Engineer: The target is an ester cyclase from Actinomycetes.

Target sequence: MSEDKTTELARRFVEAAWSNSGGYATLEALAAPEFSVKYSLMPAPIEGVEAYCALLRQTRASLEDIYIKFVHVATQGNTAVFSWEGGGTHKGEIMGIPGTGGALHWTGISIVEVTDGKVTKEWGEEDSARVLRQLGVIPAGI

Starting minibinder sequence: SDLFKGVKFKDKDDIIEGIELLQDFQPNSMKKLLKALKSGDKEKAKEIAEDMEQAIEEFLEALS

A model of the two together, with the target as the first chain:
């Protein structure tokens, strides 16, 4: 598979996960049976696209108007890397903090592996301290 | 923390290694940050939060 096609497929996958309404059918179509995803704060990967979609639906219970904007894109072989800015509206509970109605904005990095036209693995990392500041868990002035 | 200060990633293997370092650093830092906040140690909490933010910023710079 060309690097251009790897990038296209990986971008579609990440955009489907973090589009405002969620592209769950796209995720299910693009994910390999062995798909896994690991965010840095998780003790273990989430196995399978069904579990990932469940997490994404849970996220949307607390975060509205979800958006993602890619900043850097780099692809080598079967691996695509994106840096992004993203966010949404704090409508429901996040880390014990009731929805404030305020805007949340943060940055992240996603690495997506593609094999035989399917997404097999994603690693995720985000600027969690920025989120905690916006939630007020980290007090102003710190 | 200066995990990625002055770093430029040359290929995907460098990027993957960098993410693995973040996946070790960020959860450990978050645990320490929440502990410092709970104990009222504002100076420690500030240092940890700034280190976490800096690591992400340096990583993004290494990608550019």
């Amino acid at each position: 598979m060309s690097e251009d096609k790897t990038t296209e497929l990986a971008r579609r996958f990440v955009e489907a996960a973090w589009s405002n309404s969620g592209g769950y059918a796209t995720l299910e179509a693009l994910a390999a049976p062995e798909f896994s995803v690991k965010y840095s704060l998780m003790p273990a990967p989430i196995e399978g696209v069904e579990a990932y979609c469940a997490l994404l639906r849970q996220t949307r219970a607390s975060l509205e108007d979800i958006y993602i904007k890619f900043v850097h894109v780099a692809t080598q072989g079967n691996t695509a890397v994106f840096s992004w800015e993203g966010g949404g509206t704090h409508k429901g509970e996040i880390m014990g903090i009731p929805g404030t109605g305020g805007a949340l904005h943060w940055t992240g990095i996603s690495i997506v592996e593609v094999t035989d036209g399917k997404v097999t693995k994603e690693w995720g990392e985000e600027d969690s301290a920025r989120v905690l500041r916006q939630l007020g868990v980290i007090p102003a002035g710190i | 923390s200066d995990l990625f200060k002055g770093v430029k990633f040359k290929d995907k293997d460098d990027i993957i290694e960098g993410i693995e370092l973040l996946q070790d650093f960020q959860p450990n830092s978050m645990k320490k940050l929440l502990k410092a906040l709970k104990s009222g140690d504002k100076e420690k909490a500030k240092e940890i939060a700034e280190d976490m933010e800096q690591a992400i910023e340096e990583f993004l710079e290494a990608l550019s």

Analyst: Structures and effects alike are computed, not measured, with each effect judged by comparing predicted interfaces.

Engineer: What happens on changing the binder's alanine 45 to methionine, in helix 2?

Analyst: It is a predicted loss. Ala45 only grazes target Ile142, and the mutant has no reliable modelled pose. The longer side chain may not fit, but no contacts confirm that. The starting design remains our reference.

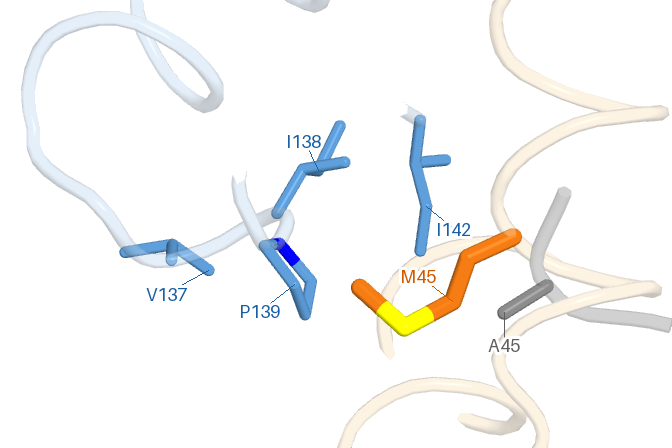
Alanine 45 to methionine near target Ile138 and Ile142, with the old side chain gray, the new one orange and target residues blue. Each close-up shows one of several predicted models, with close polar atoms joined by dashes; only those that persist from model to model count as bonds in the text.

Engineer: What about aspartate 14 to glutamate with proline 27 to alanine, both in helix 1?

Analyst: Predicted affinity rises sharply, making this the reference. Neither residue at 14 holds a steady target contact, and Ala27 rests against target Ser40 as proline does. Elsewhere, binder Glu20 gains a hydrogen bond to target Trp123, while some packing on the target's C-terminal loop disappears. Removing proline may let the helix settle, though neither replacement is tested alone.

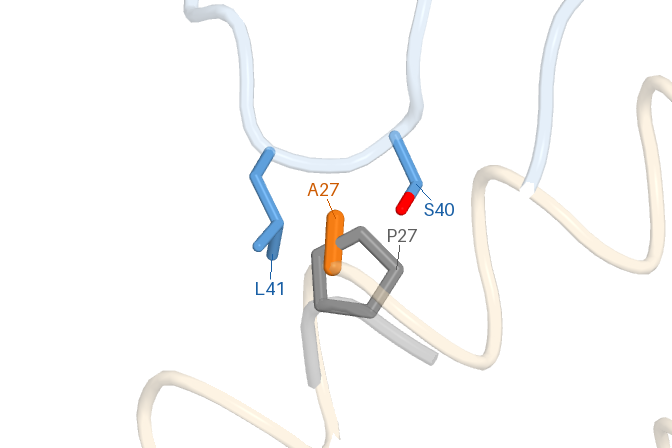
Proline 27 to alanine beside target Ser40 and Leu41.

Engineer: And methionine 30 to phenylalanine in helix 1, with glutamate 50 to aspartate in helix 2?

Analyst: The pair comes out ahead in the prediction and is carried forward. Phe30 keeps methionine's contacts with target Leu41 and Leu132 and also reaches Met95, a hydrophobic patch suited to a ring. Asp50 forms a salt bridge with target Arg133, which glutamate only brushes. Either could account for the gain.

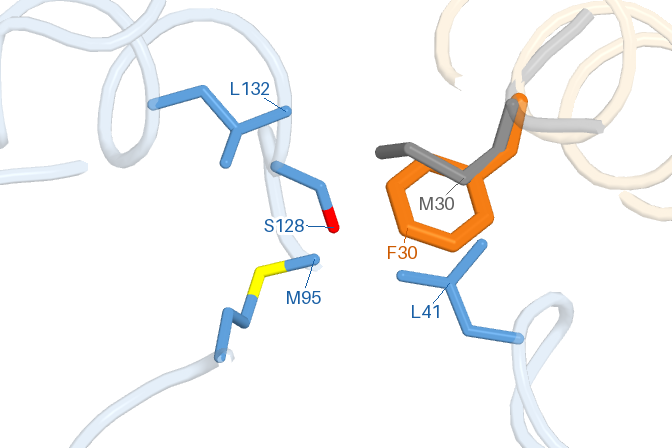
Methionine 30 to phenylalanine among target Leu41, Met95 and Leu132.

Engineer: In helix 2, how do lysine 42 to arginine and phenylalanine 59 to histidine fare?

Analyst: They bring a large predicted loss. Position 42 trades target Ile142 for Pro139. His59 still lies on target Ile109, but a polar ring is plausibly a poorer partner for that hydrophobic side chain. The two effects cannot be separated.

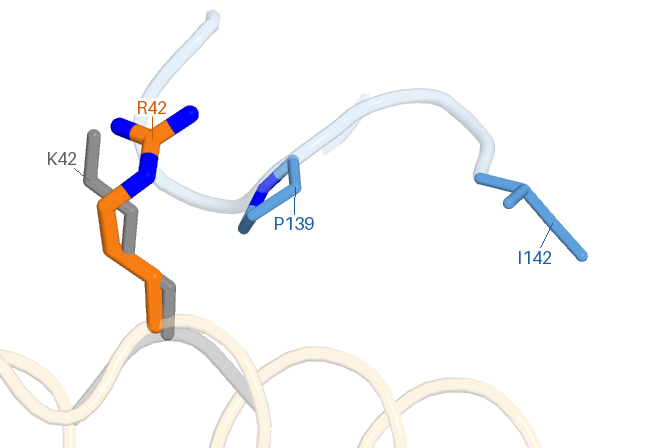
Lysine 42 to arginine near target Pro139 and Ile142.

Engineer: What does glutamine 23 to glutamate do, in helix 1?

Analyst: It is predicted to destabilize the complex severely. Gln23 hydrogen-bonds to the backbone of target Lys38 and Gly124. Glutamate loses both bonds, probably because it cannot donate hydrogen as the amide does, and puts a negative charge near target Glu125.

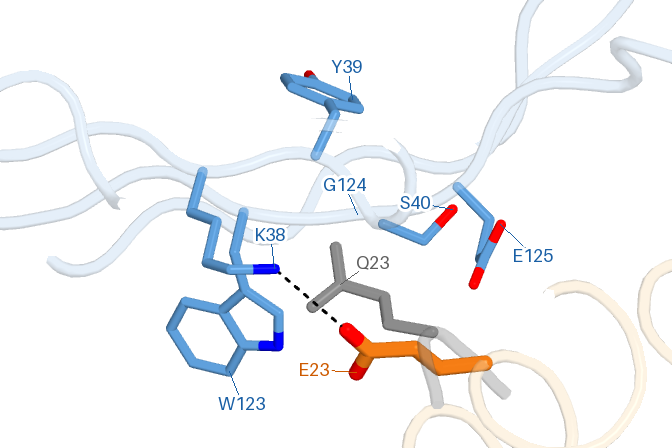
Glutamine 23 to glutamate near target Lys38, Gly124 and Glu125.

Engineer: And glutamine 23 to leucine, with leucine 63 to isoleucine near the end of helix 2?

Analyst: Predicted affinity falls steeply. Leu23 fits against target Lys38, Ser40, Trp123 and Glu125 but cannot make the backbone hydrogen bonds. Ile63 retains leucine's contact with target Val81. The missing bonds are the likelier cause, though this pair doesn't prove it.

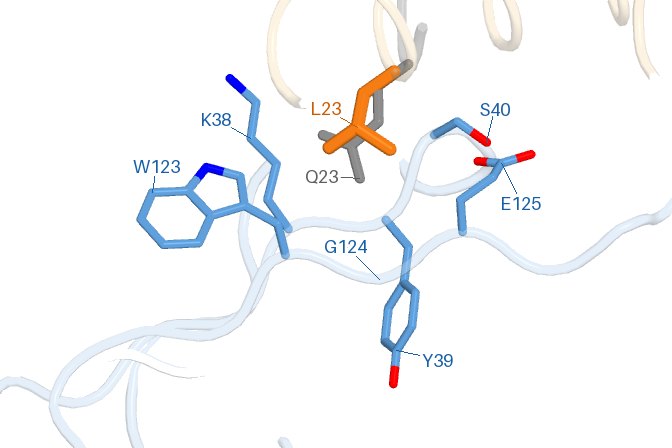
Glutamine 23 to leucine near target Lys38, Ser40 and Trp123.

Engineer: How about glutamate 53 to aspartate, in helix 2?

Analyst: It is predicted to be harmless, with no clear benefit, so the reference stays. Both acids pair with target Arg133. The shorter one avoids the like charge of target Asp127 but gives up contact with Ala129, and those effects may cancel.

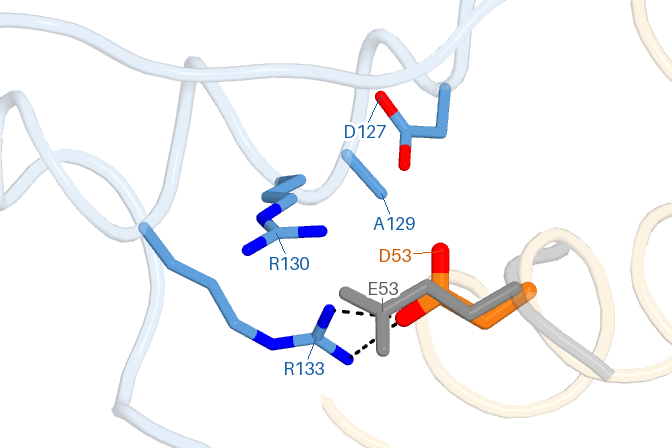
Glutamate 53 to aspartate near target Asp127, Ala129 and Arg133.

Engineer: Further along that helix, what about leucine 60 to isoleucine?

Analyst: This is a predicted gain and becomes the reference. Ile60 keeps leucine's contact with target Ile109 and adds Ser83, while binder Ile56 picks up target Glu125. Branching closer to the backbone seems to fit these strands better.

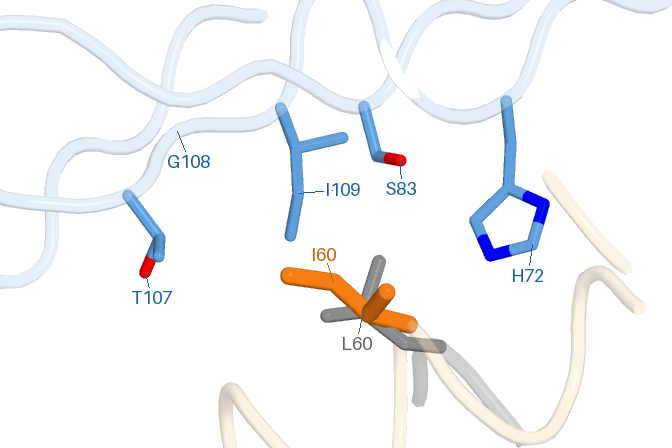
Leucine 60 to isoleucine beside target Ser83 and Ile109.

Engineer: What comes of glutamine 23 to lysine?

Analyst: The mutant comes out far behind in the prediction. Lys23 leans on target Trp123 and loses the backbone bonds to Lys38 and Gly124. With an acid, a hydrophobe and a base all missing those bonds, the amide's particular geometry appears to matter.

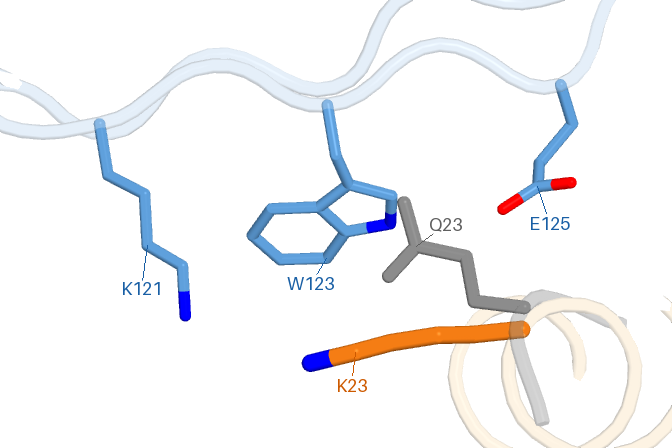
Glutamine 23 to lysine near target Trp123 and Glu125, with the old binder laid onto the new pose.

Engineer: And glutamate 53 to aspartate combined with leucine 63 to arginine?

Analyst: Together they are predicted to be very harmful. Asp53 still pairs with target Arg133, but Arg63 leaves target Val81 and finds no steady partner. The binder shifts, and its Lys12 loses hydrogen bonds to target Gln76 and Asn78. Since Asp53 alone is neutral in the earlier mutant, the charge replacing a hydrophobic contact is probably responsible.

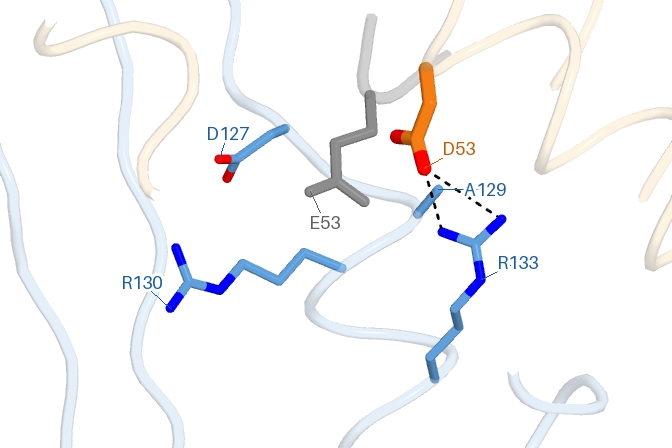
Glutamate 53 to aspartate with target Asp127, Arg130 and Arg133.

Engineer: What about isoleucine 56 to arginine with isoleucine 60 to leucine, both in helix 2?

Analyst: Predicted affinity falls. Arg56 keeps isoleucine's packing on target Glu125 and Asp127, adding a salt bridge to Glu125 and a hydrogen bond to Thr107. Leu60 loses target Ser83. That reversal undoes an earlier gain and may explain the drop; the new polar bonds do not rescue it.

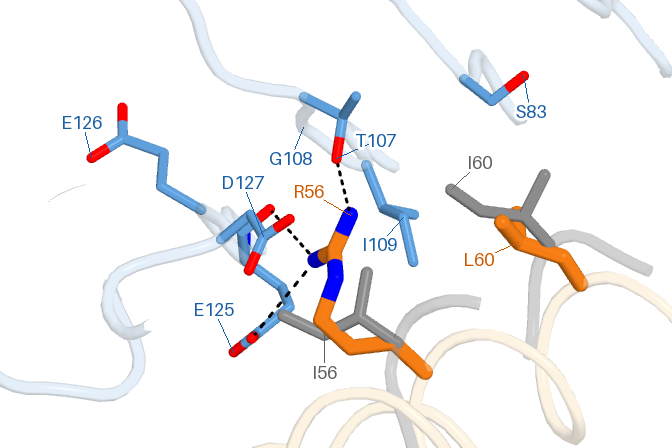
Isoleucine 56 to arginine and isoleucine 60 to leucine near target Ser83, Thr107 and Glu125.

Engineer: In the same helix, how do alanine 49 to glutamate and aspartate 50 to arginine do?

Analyst: The predicted loss is large. Position 49 gives up target Ile138 to touch Ala129 and take over the salt bridge with Arg133, while Arg50 has no lasting contact. Moving the acid apparently fails to make up for what both original residues provide.

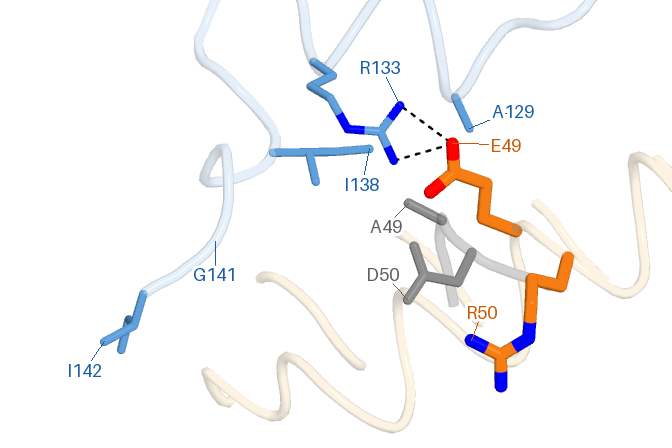
Alanine 49 to glutamate and aspartate 50 to arginine near target Arg133 and Ile138.

Engineer: And isoleucine 19 to methionine, in helix 1?

Analyst: Predicted affinity is essentially unchanged, so Ile19 stays. Methionine covers the same target residues, Ile109, Ile111 and Trp123, and also reaches Glu125. Either hydrophobic shape seems to serve.

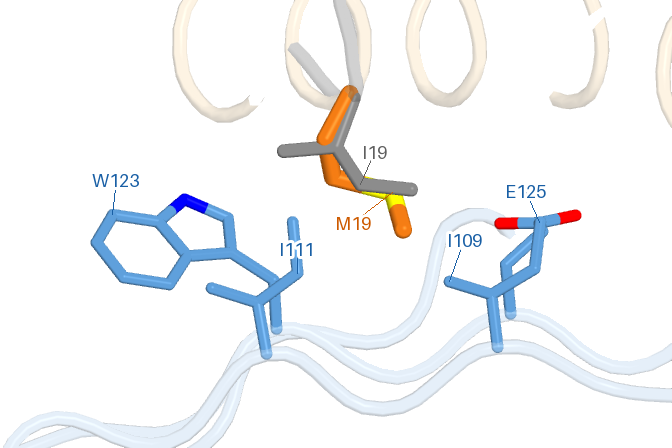
Isoleucine 19 to methionine among target Ile109, Ile111 and Trp123.

Engineer: What does leucine 33 to tyrosine do, later in that helix?

Analyst: It is predicted to destabilize the complex greatly. Leu33 sits against target Ile138, whereas the mutant cannot be placed with confidence. A bulky ring with a hydroxyl may crowd this spot, but that is conjecture.

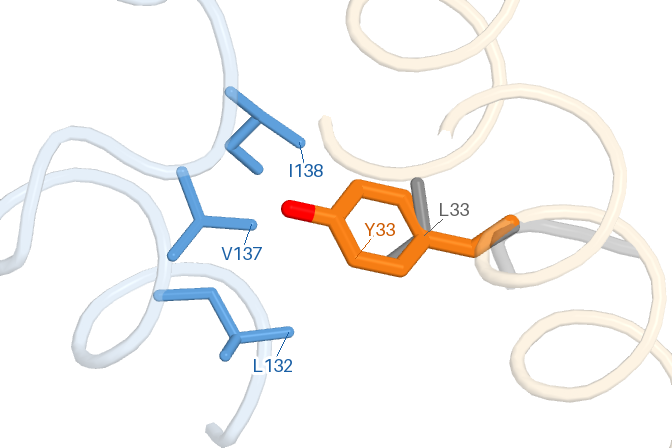
Leucine 33 to tyrosine near target Leu132 and Ile138, with the mutant laid onto the earlier design's pose.

Engineer: How about phenylalanine 30 to proline with aspartate 50 to glutamate?

Analyst: This pair lands far behind in the prediction. Pro30 touches target Ser40 and Leu41 but misses Met95, and Glu50 loses the salt bridge to target Arg133. Binder Gln23 also loses its bond to target Lys38. Proline may distort helix 1, though both replacements could contribute.

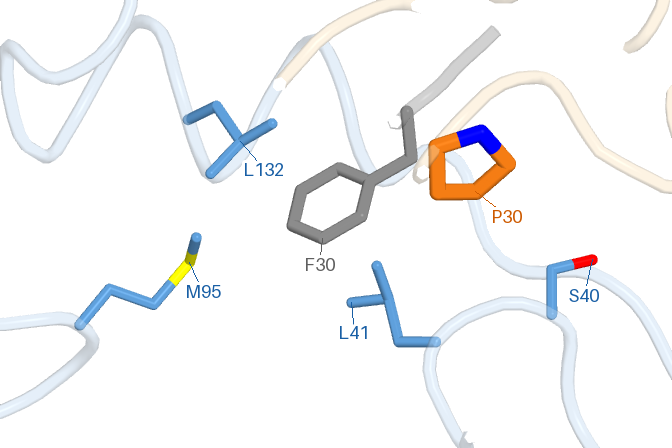
Phenylalanine 30 to proline near target Ser40, Leu41 and Met95.

Engineer: And phenylalanine 30 to leucine with leucine 34 to lysine, a helical turn away?

Analyst: They are predicted to be harmful. Leu30 retains target Leu41 but not Met95, and Lys34 loses leucine's faint touch on Met95. Uncovering that hydrophobic residue is a plausible cost of either replacement.

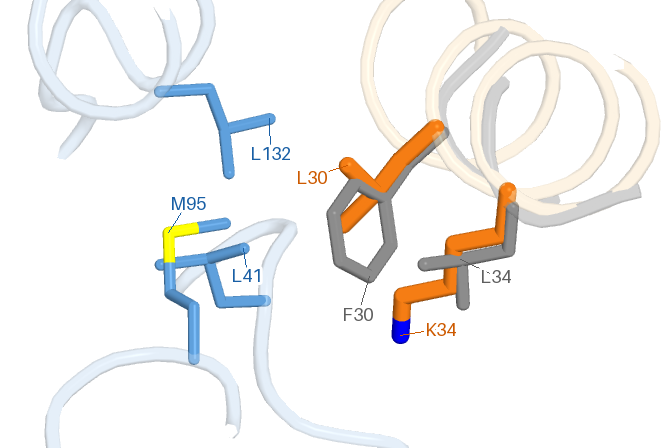
Phenylalanine 30 to leucine and leucine 34 to lysine near target Leu41 and Met95.

Engineer: What about lysine 42 to tyrosine?

Analyst: The prediction is about level, and the reference keeps lysine. Both side chains rest on target Pro139, suggesting that this contact does not need a charge.

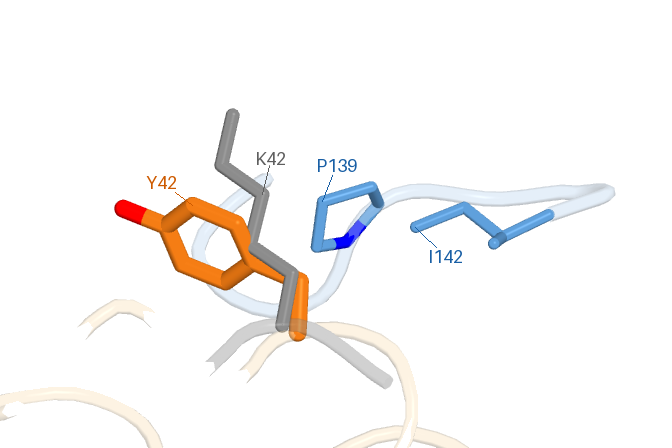
Lysine 42 to tyrosine beside target Pro139 and Ile142.

Engineer: And leucine 34 to alanine with leucine 37 to phenylalanine, toward the end of helix 1?

Analyst: Predicted affinity drops sharply. Ala34 loses the light contact with target Met95, while Phe37 keeps target Val137 and adds Ile138. These modest contact changes do not explain so large a fall.

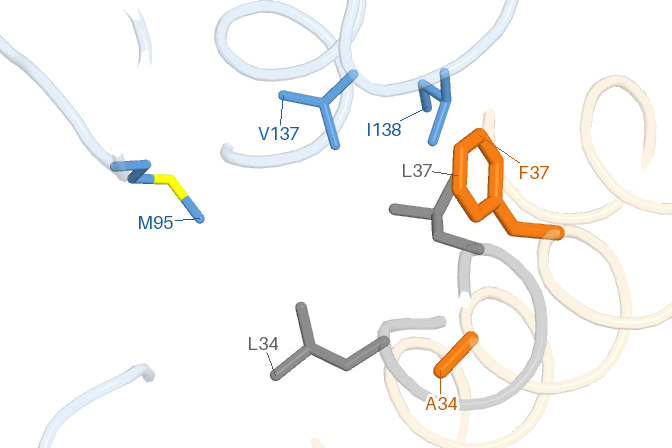
Leucine 34 to alanine and leucine 37 to phenylalanine near target Met95, Val137 and Ile138.

Engineer: Which design is best overall?

Analyst: The reference carrying Glu14, Ala27, Phe30, Asp50 and Ile60. It is far ahead of the start in the prediction, with a confidently modelled interface.

Final sequence: SDLFKGVKFKDKDEIIEGIELLQDFQANSFKKLLKALKSGDKEKAKEIADDMEQAIEEFIEALS

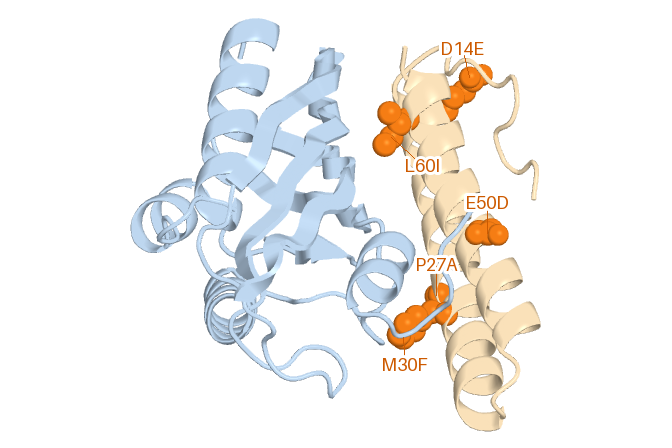
The whole final complex, with the target pale blue, the binder pale orange and side chains that differ from the start as orange spheres.

Engineer: What does this target want from a binder?

Analyst: The predictions favor glutamine at binder position 23, bonding to the backbone of target Lys38 and Gly124, and aspartate at 50 plus either acid at 53, facing target Arg133. Binder Lys12 and Glu20 add hydrogen bonds but are untested.

They also favor hydrophobic side chains over the target's strands: isoleucine or methionine at 19, phenylalanine at 59, isoleucine at 60 and leucine at 63. On the target's loops, they prefer phenylalanine at 30 against Leu41 and Met95, leucine at 33 and 37 against Ile138 and Val137, and alanine at 45 and 49.

They argue against replacing Gln23 or enlarging 33 or 45 and, on the evidence of paired replacements, against proline within helix 1 or arginine at 50 or 63. Extra contacts alone do not ensure a predicted gain.